# Side-chain swaps in a nanobody directed at a DUF1858 domain

The site on this target, a DUF1858 domain-containing protein from Eubacteriales, poses a mixed chemical problem. Its largely helical surface sets small nonpolar side chains among acidic and basic ones, so a binder must cover the former without stranding the latter away from water. Every structure and outcome here reflects a computational prediction of the interface, and none is a laboratory measurement.

Target sequence: MTKEVIDMAKVTKDMLIGEIIGLDPQMPVVLMEGGMHCVGCPSSQAESLEEAAMVHGIEPDVLVARLNAYLDSVSK

Starting nanobody: QLQLVESGGGLVQAGGSLRLSCTASGSTLGMGWFRQGPGKEREFVAYISLGIRSTYYADSVKGRFTISRDNAKNTLYLQMNSLKSEDTAVYYCAAEDAGPIYTVVWGKGTRVTVSS

Folding the sequences together gives this model.
């Protein structure tokens, strides 16, 4: 991967929590800031973001936007 | 309880510009714009985080729309340029409440109609 090609890790709400936390070392922190406090357990990591958000009563679409804004900020 | 008031919607010709505003009654962690066109599901438009001040845009609006925030006025803006008929929608402001429990609050929406 070259610096001219941004490796755009783009979160979608059907991605698993385990996949999302693997995108960047700070993703667990960003998720917890968005109300997702149980990201470290195996059962949570096997859920999609949308599924986990529903269980916690969290709006997934805004959370996706927050995560992608974070990822864009660290790729600069 | 956090409240959001949108304004700035209206009728505009294709190729025109419009600026939406959304004023929040309290502290937010981030804010964004979503839209729902006729017969469509609500879709993401743009987001800005308050802390790191990063932005994120839907591919369909990149280069045409600009999200910004005036922290002193607690107001979110969406500058929409080069409008197309497919931008016709009700535009909703959303905010992440900075209170002790994370919640997302939605505005009532402001209608944008783009005519050819």
């Amino acid at each position: 991967m070259t610096k001219e090609v941004i490796d755009m890790a783009k979160v979608t709400k059907d991605m698993l929590i385990g996949e999302i936390i693997g995108l960047d070392p700070q993703m667990p922190v960003v998720l917890m800031e968005g109300g997702m406090h149980c990201v470290g357990c195996p059962s949570s990591q096997a859920e999609s973001l949308e599924e986990a958000a529903m269980v916690h009563g969290i709006e997934p679409d805004v959370l996706v936007a927050r995560l992608n804004a974070y990822l864009d900020s660290v790729s600069k | 309880q956090l409240q959001l008031v949108e304004s700035g919607g209206g009728l505009v010709q294709a190729g025109g510009s419009l600026r939406l505003s959304c004023t929040a009654s309290g502290s937010t962690l981030g804010m964004g714009w979503f839209r729902q066109g006729p017969g469509k599901e609500r879709e993401f438009v743009a987001y800005i985080s308050l802390g790191i001040r990063s932005t994120y845009y839907a591919d369909s609006v990149k280069g045409r729309f600009t999200i910004s925030r005036d922290n002193a006025k607690n107001t979110l803006y969406l500058q929409m340029n080069s409008l197309k008929s497919e931008d016709t929608a009700v535009y909703y402001c959303a905010a992440e409440d900075a209170g002790p429990i994370y919640t997302v609050v939605w505005g009532k929406g402001t209608r944008v109609t783009v005519s050819s």

Residues are numbered sequentially along each chain, not by an antibody scheme. Each variant carries swaps in the nanobody, whose binding loops are CDR1 to CDR3. It is made from and compared with the reference, the best design so far.

(1) S54T adds a methyl group to a CDR2 serine that rests on target A69 and hydrogen-bonds to its backbone. The variant scores level with the reference and is not kept. T54 touches target A69 and S73, but that hydrogen bond disappears, as does one between binder L29 and target R66. Added packing may offset the lost bonds.

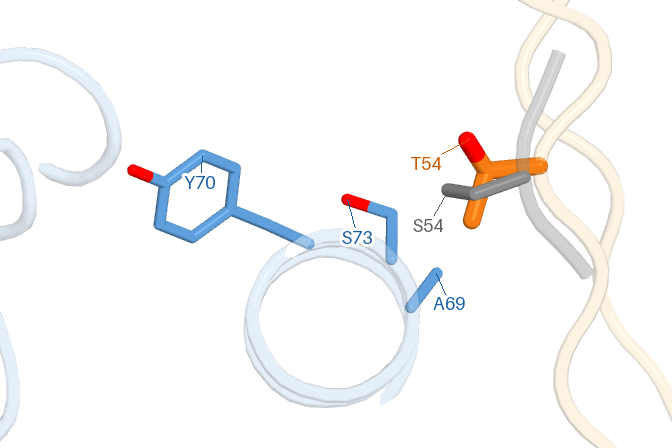
S54T is shown near target A69, Y70 and S73, with the old side chain gray, the new one orange and target residues blue. Throughout, dashed lines are the polar contacts of just the one model drawn; a bond that most other predictions lack is treated as absent in the text.

(2) Y47N and T55S alter both flanks of CDR2. Binder Y47 lies across target A65, R66 and A69, while T55 only grazes target A69 and D72. The pair scores far below the reference and is dropped. No reliable binding arrangement is predicted. Losing the broad aromatic ring is a plausible cause, although the two effects cannot be separated.

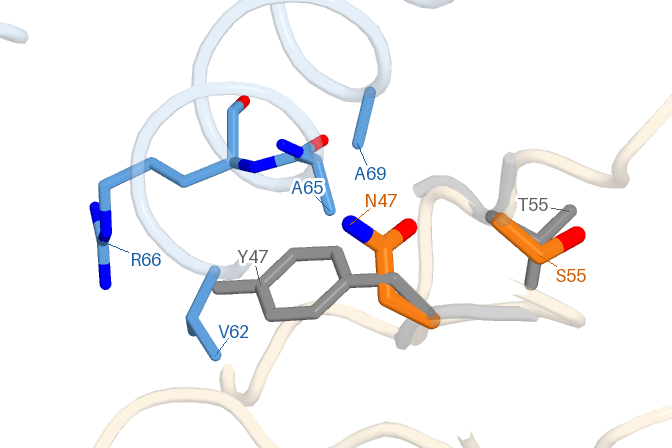
Y47N and T55S are laid onto the earlier design's pose beside target V62, A65, R66 and A69.

(3) L29T changes a CDR1 residue whose backbone hydrogen-bonds to target R66, and R53G removes a CDR2 side chain with no lasting target contact. The result is about even, so neither is kept. T29 hydrogen-bonds to target R66, G53 stays out of contact, and binder D59 loses its salt bridge to target K10. One bond to the arginine apparently substitutes for another.

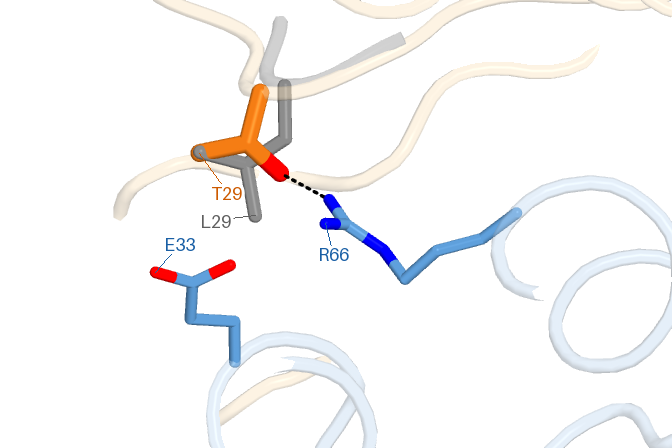
L29T is shown with target E33 and R66.

(4) I52L moves the branch point of a CDR2 side chain that brushes target Y70 and S73. This variant roughly ties with the reference, which stays. L52 settles against target Y70, while binder L29 loses its backbone bond to target R66. The two changes may cancel.

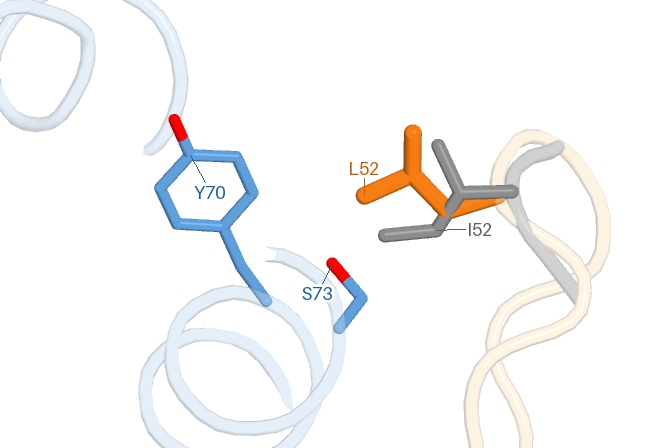
I52L is shown with target Y70 and S73.

(5) L29I replaces the CDR1 leucine, bonded through its backbone to target R66, with its isomer. The score hardly moves, and the swap is set aside. I29 lacks that bond and only skims target E33 and R66, suggesting that the bond contributes little by itself.

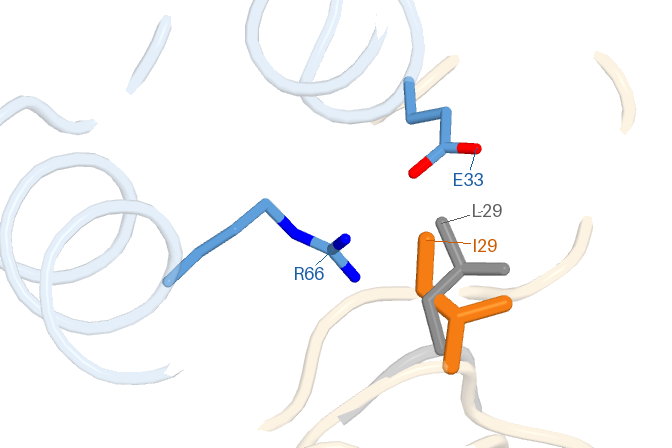
L29I is shown with target E33 and R66.

(6) E96W puts a bulky aromatic group in CDR3, where glutamate touches target V62 and forms a salt bridge with target R66. The variant falls far below the reference and is discarded. It has no dependable predicted pose. Tryptophan removes a countercharge for the arginine and probably crowds the site as well.

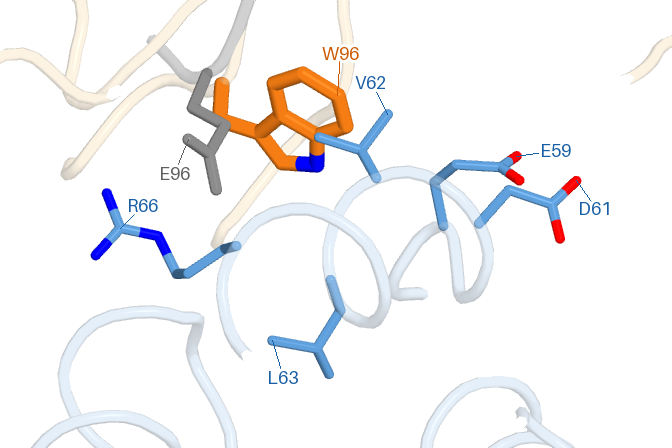
E96W is laid onto the earlier design's pose among target E59, D61, V62, L63 and R66.

(7) L29T is paired with I52R. The leucine bonds through its backbone to target R66, and the isoleucine lightly touches target Y70 and S73. Together the swaps score above the reference, and both are carried forward. T29 keeps the backbone bond and adds a hydrogen bond to target R66. R52 forms a salt bridge with target E33 and lies against Y70. Arginine's long stem and charged tip seem suited to these neighbors, but this variant cannot divide the credit between the swaps.

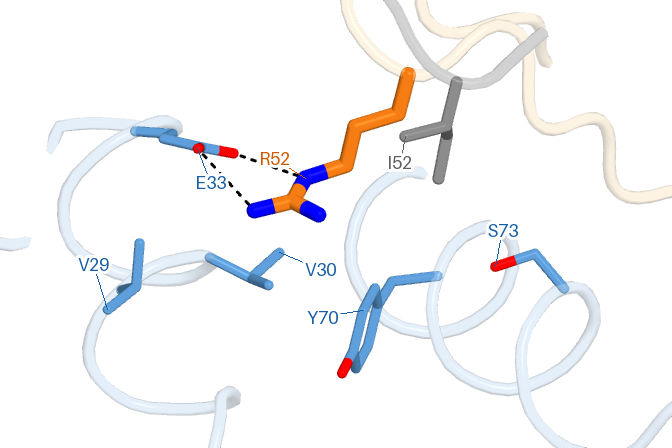
I52R is shown with target V29, V30, E33, Y70 and S73.

(8) G30P replaces a CDR1 glycine in glancing contact with target R66. Alongside it, Y102F removes the hydroxyl from a CDR3 tyrosine covering target G34, G35 and I58. Scoring far below the reference, the pair is rejected. The prediction yields no trustworthy contacts. Proline may distort CDR1, or the hydroxyl may matter, and neither is tested alone.

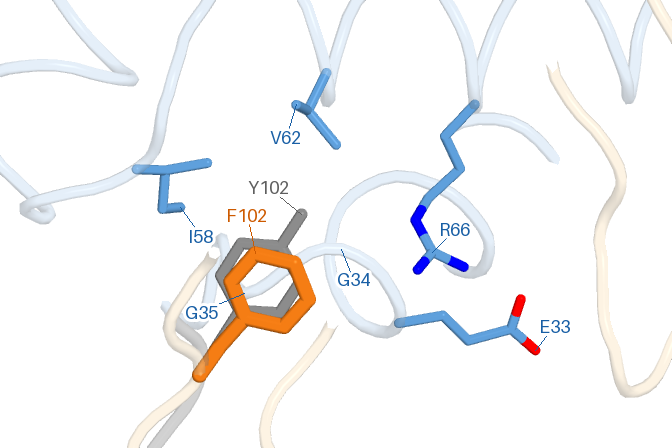
Y102F is shown with target E33, G34, G35, I58, V62 and R66.

(9) Y47D and Y56S exchange the tyrosines flanking CDR2 for small polar residues. Binder Y47 covers target A65, R66 and A69 and now also hydrogen-bonds to that arginine, while Y56 covers target N68, A69 and D72. The variant scores far below the reference, so both tyrosines stay. The nanobody cannot be placed with confidence. Short side chains probably leave the helix uncovered, and a negative charge near target R66 does not rescue the pair.

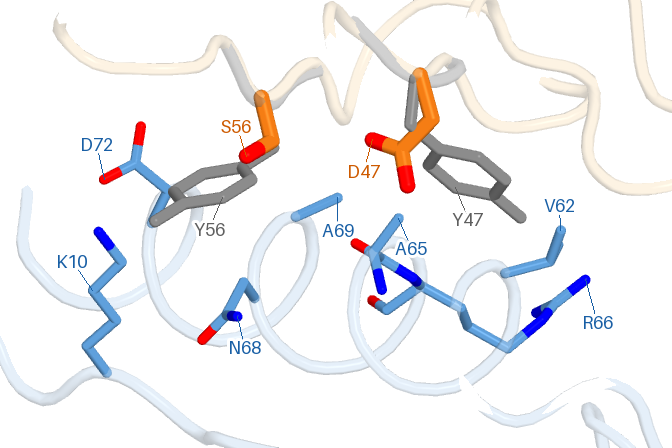
Y47D and Y56S are laid onto the earlier design's pose beside target K10, V62, A65, R66, N68, A69 and D72.

(10) S49D introduces an acid in CDR2, where serine scarcely reaches target R66. It scores above the reference and takes its place. D49 forms a salt bridge with target R66, though it also sits near the like charge of target E33. The attraction appears to outweigh the repulsion.

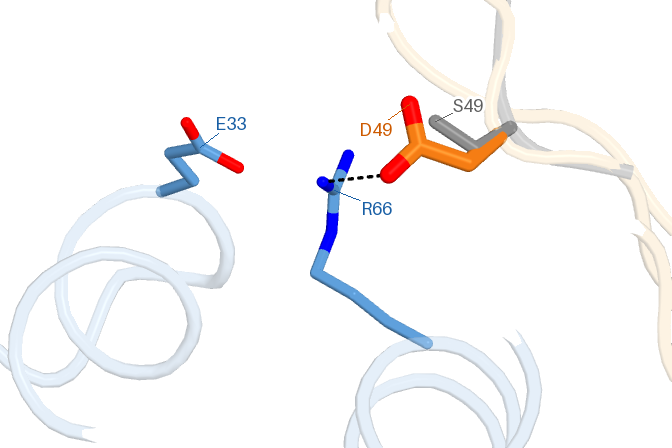
S49D is shown with target E33 and R66.

(11) R52L removes the CDR2 arginine that pairs with target E33, leans on target Y70 and lies near the positive target R66. The score drops below the reference, and arginine is retained. L52 makes only faint contact with target Y70 and S73. Binder S54 regains its bond to the backbone of target A69, and binder D49 is no longer close to target E33. These changes apparently fail to repay the lost salt bridge and packing.

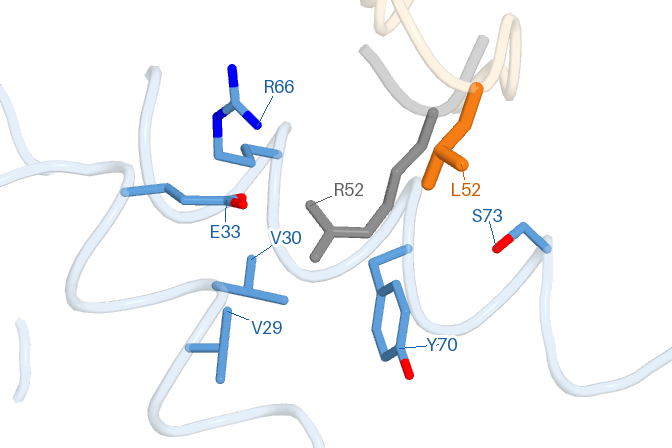
R52L is shown with target V29, V30, E33, R66, Y70 and S73.

(12) S54L enlarges the CDR2 serine, which in the reference simply rests on target A69. This variant scores above the reference and is adopted. L54 spans target A69 and S73. Threonine reaches the same residues without benefit in variant 1, so leucine's larger nonpolar surface may be the difference, though the surrounding design has also changed.

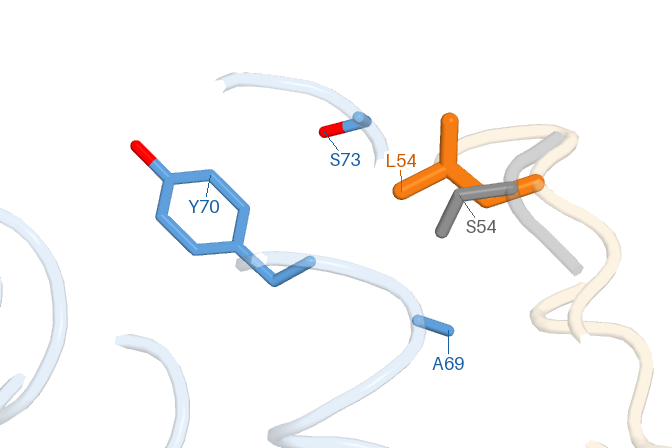
S54L is shown with target A69, Y70 and S73.

(13) M31E places a charge at the end of CDR1, where methionine has no persistent target contact. The variant scores on a par with the reference and is not kept. E31 also stays clear of the target, which probably explains the indifference.

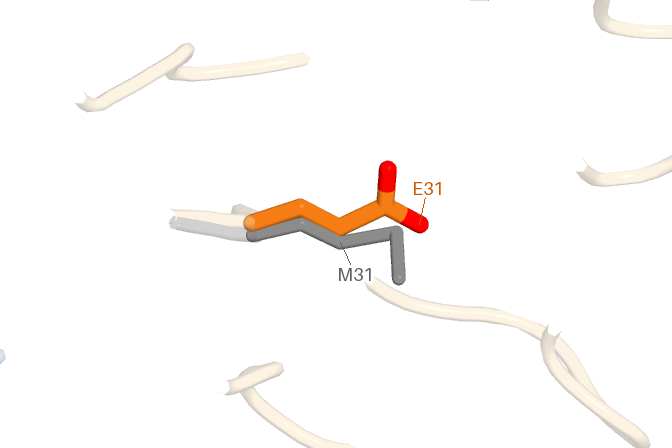
M31E is shown, with no target residue close enough to draw.

(14) R52L is tried with binder L54 present, removing the arginine's salt bridge to target E33 and its contact with Y70. Again the variant scores below the reference, and arginine stays. L52 holds no steady contact. Binder D49 is relieved of its closeness to target E33, but the arginine's interactions seem to be worth more.

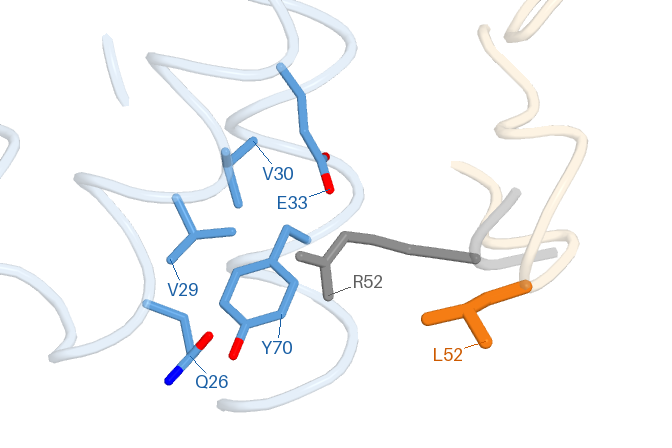
R52L is shown with target Q26, V29, V30, E33 and Y70.

(15) Y102H substitutes a smaller, more polar ring for the CDR3 tyrosine over target G34, G35 and I58. The two designs score about alike, leaving the reference unchanged. H102 still covers both glycines and hydrogen-bonds to the backbone of target G34, but loses contact with I58. The new bond plausibly balances the reduced packing.

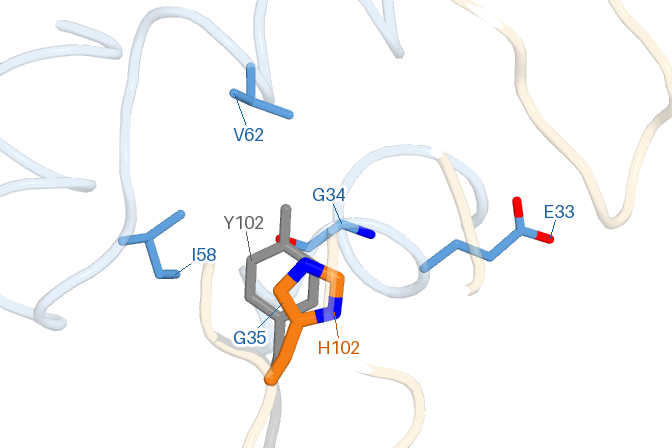
Y102H is shown with target E33, G34, G35, I58 and V62.

(16) G51R and G99T add side chains in CDR2 and CDR3, at glycines that do not consistently meet the target. The score is essentially unchanged, and neither swap is kept. Neither new residue engages the target, so both may point away from it. Binder T29 loses a hydrogen bond to target R66 at no evident cost.

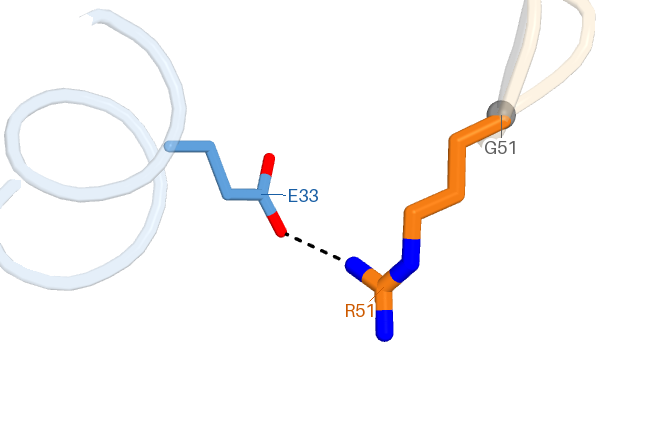
G51R is shown with target E33.

The best design overall is variant 12, which carries L29T, S49D, I52R and S54L. It scores far above the starting nanobody, and its interface is predicted with confidence.

Final nanobody: QLQLVESGGGLVQAGGSLRLSCTASGSTTGMGWFRQGPGKEREFVAYIDLGRRLTYYADSVKGRFTISRDNAKNTLYLQMNSLKSEDTAVYYCAAEDAGPIYTVVWGKGTRVTVSS

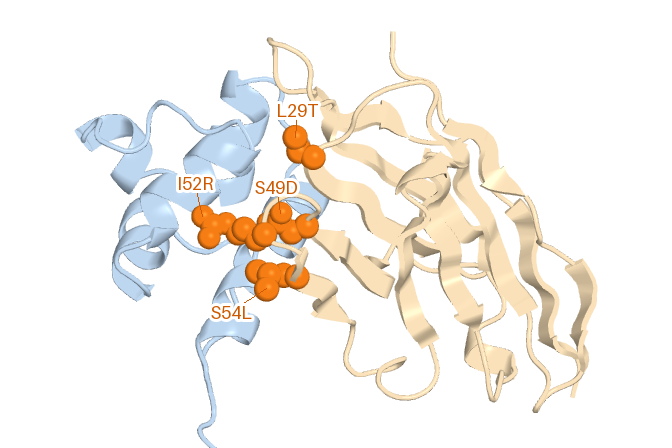
The whole final complex is shown with the target pale blue, the binder pale orange and the side chains that differ from the start as orange spheres.

The predictions favor a binder that answers the target's charges. Target R66 is surrounded by the binder's acidic D49 and E96 and hydrogen-bonded by its T29 and Y47, although the separate value of T29 is unproven. At binder position 52, arginine pairs with target E33, rests on Y70 and is preferred to leucine in both comparisons. Binder R42 also bridges to target E59 and D61, and binder D59 to target K10, but no swap tests these positions.

The predictions also favor broad side chains over the target's small residues. Binder Y47, Y56 and the nonpolar L54 enclose target A69, while a tyrosine or histidine ring at binder position 102 covers target G34 and G35. The untested binder residues F34, V104 and W106 cover target V62, and F44 meets target A65. Swaps at binder positions 31, 51, 53 and 99, which lack steady contact, bring no evident gain. The changes to avoid are tryptophan in place of binder E96, leucine in place of R52 and, on the evidence of paired swaps only, small polar residues in place of Y47 and Y56, or G30P combined with Y102F.